Researcher: The target is the bacterial phosphocarrier protein HPr.

Target sequence: MQQKKAKKAKGSFKVKNEKGLHTRPSTELVKCSSTFNSRIHLYYRNYTVNAKSLLGILMLAAGRGAKIRIEAIGEDAMAAIDSILDLANNKFNIKY

Starting minibinder: SDEEEERERMRKQLIAKFEELVEEHGDDVVGKQARDMLKIFYNPEDFRKFLTYFDADRLAANL

In silico complex, binder last:
């Protein structure tokens, strides 16, 4: 019987995008989050959403400067957090 | 009514945006999710029900 350890990792980022987490950065976040097996949640104000759900992320209505907390649970939890924080730091690959 | 006109305007706007996502993303995770949402948006009654579950202003702000 294989022993499975569920890792938990946390992080946070501020939204740098001028227009917030609009459709384009949101699709980049979904694509990134979906490459990981961990369950990933975003927390903003009193909302919790699945980071692998495009609709969920859009519903945050997070504008520029919003502080988003992330929690990942799973075998690749730390890698998921690291990748998402790096993506956010690079404005979700959005030049403007 | 004015409310029906505004719902129809928003529905068409969302359809246009999500059709763009399908075209850009094909069969990746974003494209698959966009297709699922379009099934709801294409049906005006389903769209009306969809709007009872969340704030239309929040969705519009992120398009």
């Amino acid at each position: 019987m294989q022993q499975k350890k569920a890792k938990k990792a946390k992080g946070s980022f501020k939204v740098k995008n001028e227009k917030g987490l609009h459709t384009r950065p949101s699709t980049e976040l979904v694509k990134c989050s979906s490459t990981f097996n961990s369950r990933i949640h975003l927390y903003y104000r009193n909302y919790t959403v699945n980071a692998k759900s495009l609709l969920g992320i859009l519903m945050l209505a997070a504008g520029r400067g919003a502080k988003i907390r992330i929690e990942a649970i799973g075998e690749d939890a730390m890698a998921a957090i690291d990748s998402i924080l790096d993506l956010a730091n690079n404005k979700f690959n959005i030049k403007y | 009514s004015d409310e029906e006109e505004e719902r129809e305007r928003m529905r068409k706007q969302l359809i246009a945006k999500f059709e763009e996502l399908v075209e850009e993303h094909g069969d990746d995770v974003v494209g698959k999710q966009a297709r699922d949402m379009l099934k709801i948006f294409y049906n005006p009654e389903d769209f009306r029900k969809f709007l009872t579950y969340f704030d239309a202003d929040r969705l519009a702000a992120n398009l």

Modeller: Every structure and outcome here is computed rather than measured.

Researcher: What does changing Pro44 to Leu in the binder's third helix do?

Modeller: The mutant ranks better and becomes the template, the design we build on. Neither residue keeps contact with HPr, so removing proline may help by steadying the helix. Elsewhere, binder Leu59 replaces Asn62 in packing against target Leu58, and binder Leu63 gains a backbone hydrogen bond to target Thr23.

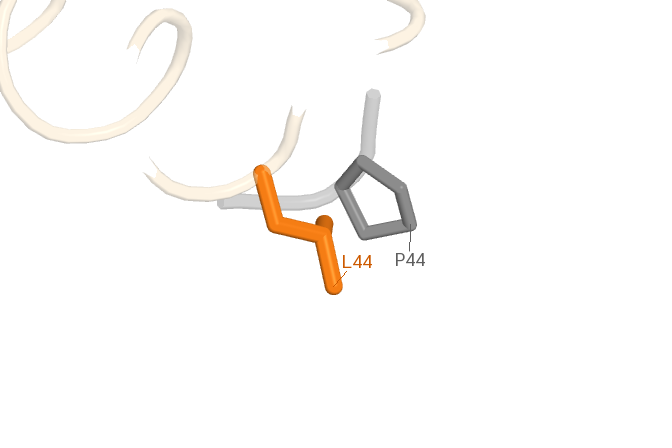
Pro44 to Leu, with the old side chain gray and the new orange; target residues, otherwise blue, are too distant to appear. Dashes in these pictures mark polar contacts in a single prediction; the description keeps to bonds found in a majority of the models.

Researcher: How about Phe18 to Trp in the first helix, with Leu63 to Asn at the tail?

Modeller: Predicted binding is reduced. Trp18 rests more fully against target Leu54, but the tail loses its backbone hydrogen bond to target Thr23, and binder Leu59 leaves target Leu58. Either substitution could be responsible.

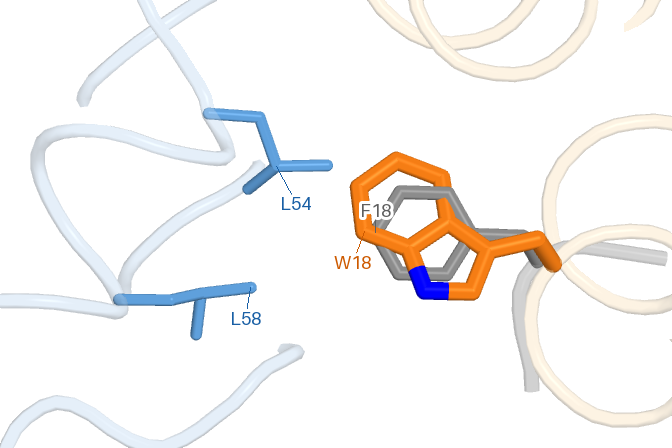
Phe18 to Trp beside target Leu54 and Leu58.

Researcher: And Glu24 to Tyr in the first helix, with Asn62 to Trp in the fourth?

Modeller: That ranks far worse. Position 24 stays out of the interface. Trp62 adds packing against target Leu55 and Leu58, but binder Phe50 and Phe54 both lose that same Leu55, and binder Arg58 loses a hydrogen bond to target Leu60. The bulky indole may displace its neighbours.

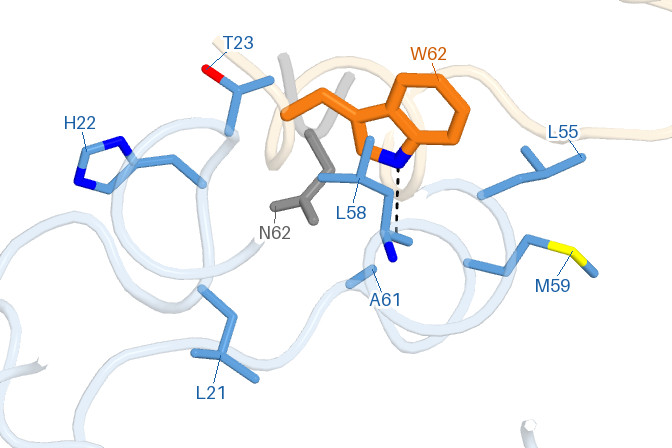
Asn62 to Trp among target residues including Thr23, Leu55, Leu58 and Ala61.

Researcher: What about Phe18 to Tyr alone?

Modeller: It is a far poorer predicted binder. Like tryptophan, tyrosine settles against target Leu54, while binder Leu59 and Leu63 again lose their links to target Leu58 and Thr23. This suggests that rings larger and more polar than phenylalanine fit badly here.

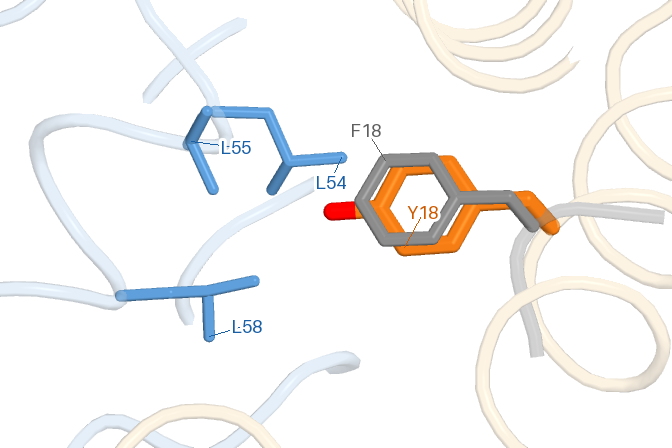
Phe18 to Tyr near target Leu54, Leu55 and Leu58.

Researcher: What happens with Gln33 to Tyr in the second helix?

Modeller: The modelled interface deteriorates sharply. Glutamine hydrogen-bonds to the backbone of target Lys52 and Leu54. Tyrosine instead lies against target Leu54 and Leu55, bonding to the latter's backbone, and binder Val29 and Val30 lose target Val30. The ring probably cannot reproduce the amide's donor and acceptor geometry.

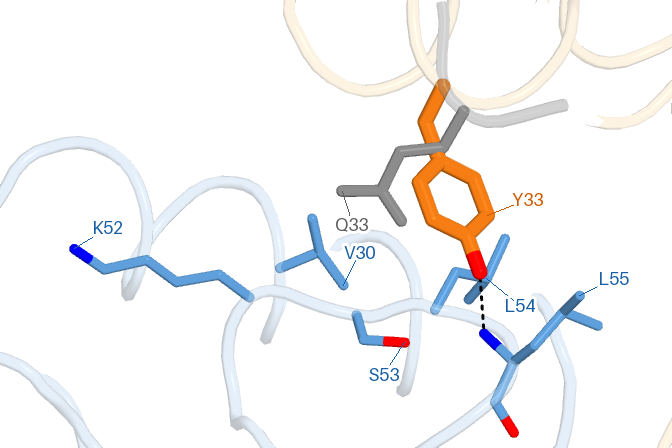
Gln33 to Tyr with target Val30 and Lys52 through Leu55.

Researcher: How does Phe54 to Tyr, in the loop before the fourth helix, fare with Ala60 to Val within that helix?

Modeller: Predicted binding is improved, and both enter the template. Tyr54 preserves the ring's contact with target Leu55 and also reaches target Met59, while binder Leu63 adds a hydrogen bond between its backbone and that of target Thr23. Position 60 has no lasting contact before or after, though an indirect contribution remains possible.

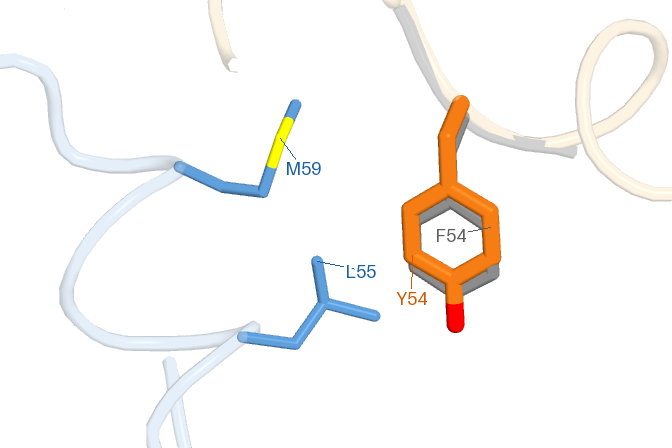
Phe54 to Tyr beside target Leu55 and Met59.

Researcher: And Val29 to Pro with Asp36 to Glu, both in the second helix?

Modeller: Predicted binding is essentially unchanged, so the template stays. Proline keeps valine's contact with target Ser34 but gives up target Val30 and Lys31, suggesting that some of this packing is dispensable. Neither acid at position 36 engages HPr.

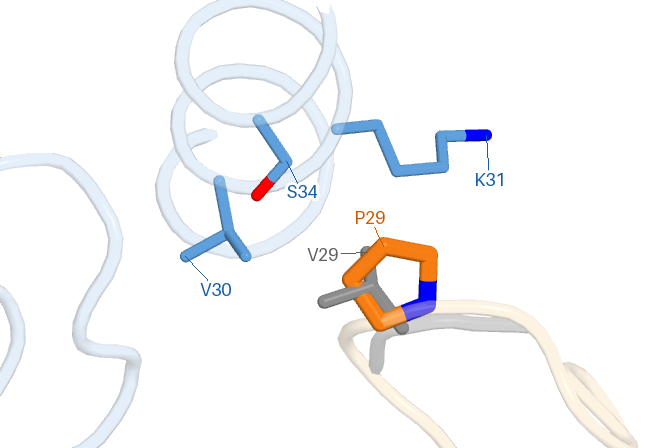
Val29 to Pro near target Val30, Lys31 and Ser34.

Researcher: What of Arg58 to Tyr in the fourth helix, with Leu63 to Ser?

Modeller: The calculation strongly disfavors it. Arginine hydrogen-bonds to target Tyr47 and the backbone of target Met59 and Leu60, a network that tyrosine trades for backbone bonds to target Leu21 and Ala62. Ser63 loses the bonds to target Thr23. The binder shifts, and a new salt bridge from its Glu20 to target Arg24 apparently cannot compensate.

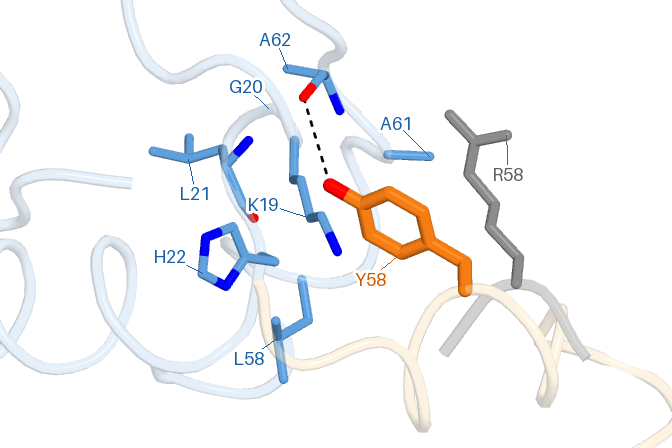
Arg58 to Tyr, with the old binder overlaid on the new pose, near target Leu21, Ala61 and Ala62.

Researcher: How about Val29 to Asn, with Leu59 to Val in the fourth helix?

Modeller: This mutant ranks far worse. Asn29 exchanges valine's packing for a hydrogen bond to target Ser34. The shorter Val59 no longer reaches target Leu55, and binder Arg58 loses its hold on target Met59. The two effects cannot be separated here.

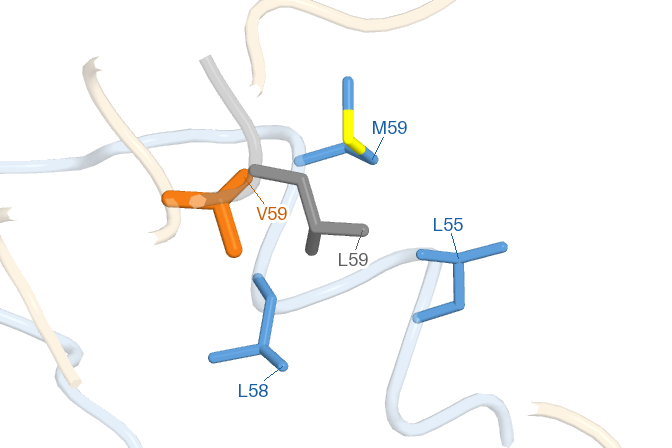
Leu59 to Val facing target Leu55, Leu58 and Met59.

Researcher: And Leu59 to Val paired with Leu63 to Val?

Modeller: Predicted binding is greatly reduced. Val59 retains leucine's hydrophobic partners this time, but binder Arg58 again stops packing against target Met59. Target Thr23 loses both its bonds to position 63 and its contact with binder Lys17. Valine branches close to the backbone, which may unsettle this end of the binder.

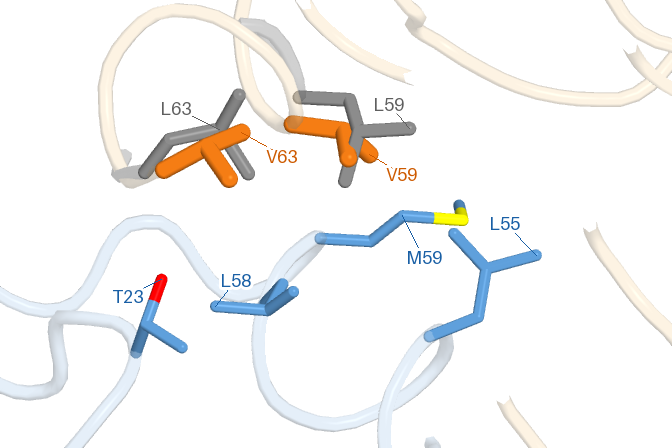
Leu59 to Val and Leu63 to Val with target Thr23, Leu55, Leu58 and Met59.

Researcher: What about Tyr53 to Lys in the third helix and Asp57 to Ala in the fourth?

Modeller: The pair is favored by the calculation and joins the template. Neither position holds a contact with HPr before or after, although binder His25 now meets target Lys31. Greater helix propensity or reduced negative charge might help, but the contacts offer little explanation.

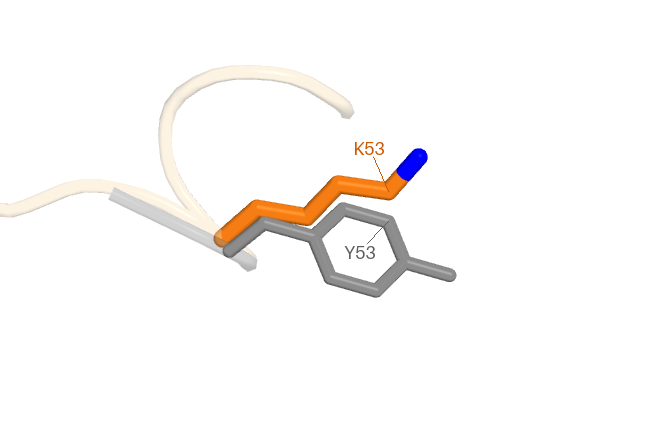
Tyr53 to Lys, with no target residue close enough to draw.

Researcher: What follows from Tyr54 to Ala with Arg58 to Asn?

Modeller: It is a poorer predicted binder. Alanine loses the ring's packing against target Leu55. Asparagine still touches target Ala61 but seems too short for arginine's bonds to target Tyr47, Met59 and Leu60. Both losses plausibly matter.

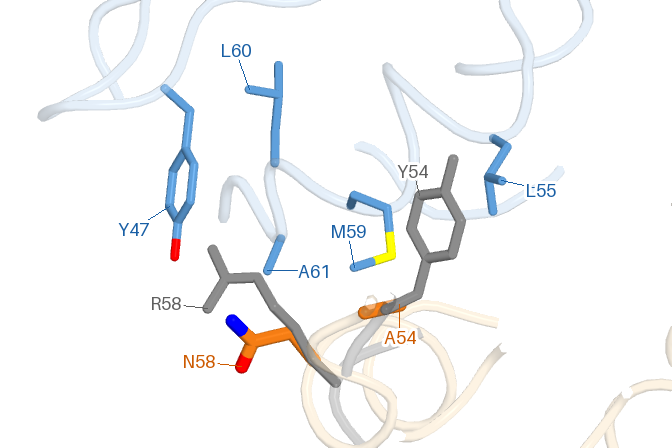
Arg58 to Asn and Tyr54 to Ala near target Tyr47, Leu55 and Met59 through Ala61.

Researcher: And Asp2 to Pro in the first helix, with Asp46 to Ala in the third?

Modeller: The ranking is about the same, and neither is kept. Both sites remain outside the interface, so removing negative charge does not appear sufficient in itself.

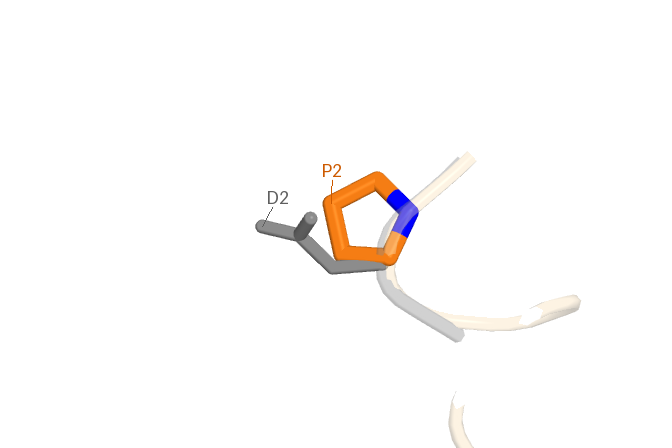
Asp2 to Pro, with no target residue in drawing range.

Researcher: How does His25 to Trp in the first helix do with Phe50 to Leu in the third?

Modeller: The modelled interface deteriorates greatly. Trp25 keeps target Lys31 and adds target Thr27, but binder Val29 and Val30 lose that lysine, perhaps through crowding. Meanwhile, the smaller Leu50 gives up phenylalanine's contact with target Leu55.

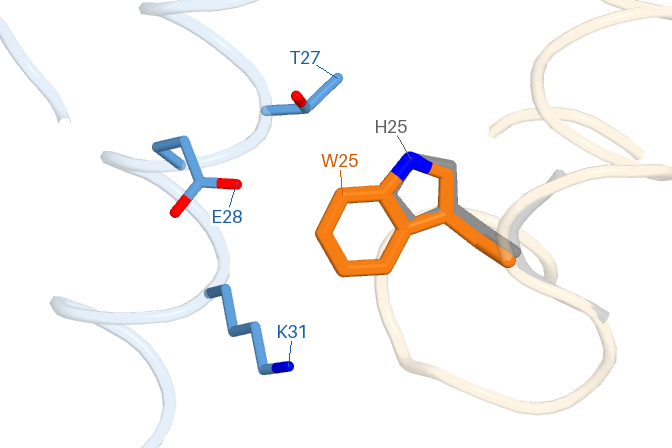
His25 to Trp beside target Thr27, Glu28 and Lys31.

Researcher: What about Asp55 to Ser in the loop, with Leu59 to Ile?

Modeller: That ranks worse. Either residue at binder position 55 only grazes target Met59. Ile59 loses target Leu55, and binder Arg58 again loses its packing against target Met59. Isoleucine branches early, as valine does, so shape may matter as much as hydrophobicity.

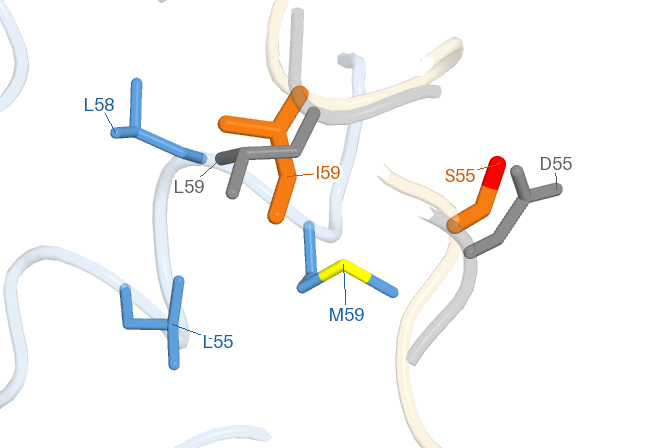
Leu59 to Ile and Asp55 to Ser near target Leu55, Leu58 and Met59.

Researcher: And Gln13 to Glu in the first helix, with Thr52 to Lys in the third?

Modeller: Predicted binding is about unchanged, and the template stands. Neither the original residues nor their charged replacements make lasting contact with HPr.

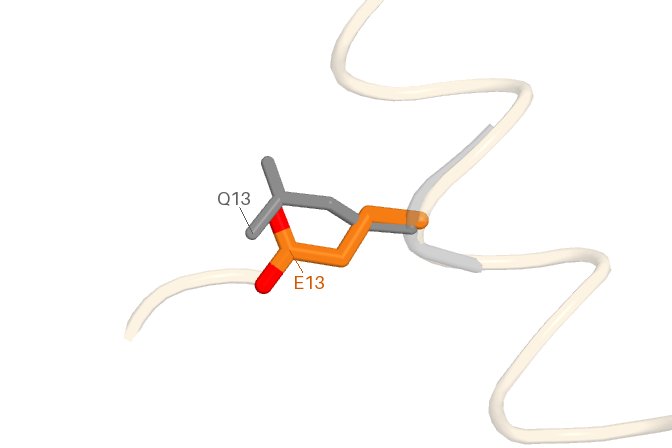
Gln13 to Glu, with no target residue near enough to show.

Researcher: Which design ranks best overall?

Modeller: The one combining Pro44 to Leu, Tyr53 to Lys, Phe54 to Tyr, Asp57 to Ala and Ala60 to Val. It ranks far better than the start, with a confidently predicted interface.

Its sequence: SDEEEERERMRKQLIAKFEELVEEHGDDVVGKQARDMLKIFYNLEDFRKFLTKYDAARLVANL

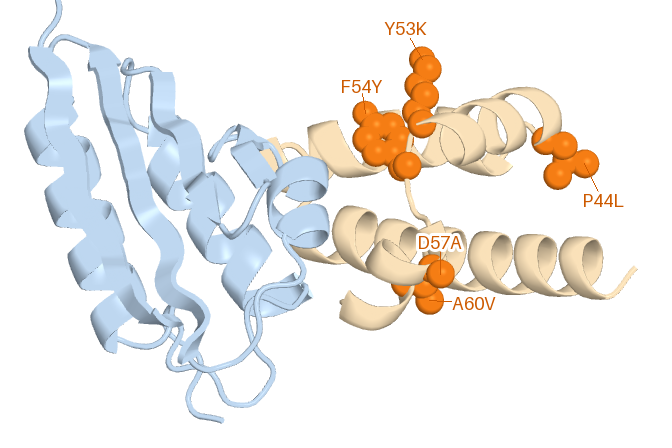
The final complex, with the target pale blue, the binder pale orange and the changed side chains as orange spheres.

Researcher: What does this target want from a binder?

Modeller: The predictions favor hydrophobic cover over target Leu55, Leu58 and Met59, supplied by binder Met37, aromatic rings at 50 and 54, and leucine at 59. Around that patch, they favor hydrogen bonds: binder Gln33 and Asn62 to the target backbone, binder Arg58 to target Tyr47 and nearby backbone, and the binder's Leu63 backbone to target Thr23. Binder His25, Val29 and Val30 pack along the helix bearing target Lys31, with some tolerance at 29.

The calculation disfavors tyrosine at binder positions 18 and 33. Paired substitutions also argue, less certainly, against replacing Arg58 or Leu63, early branching at 59, and tryptophan at 18, 25 or 62. The favored mutants preserve the central contacts and mostly alter residues outside the interface.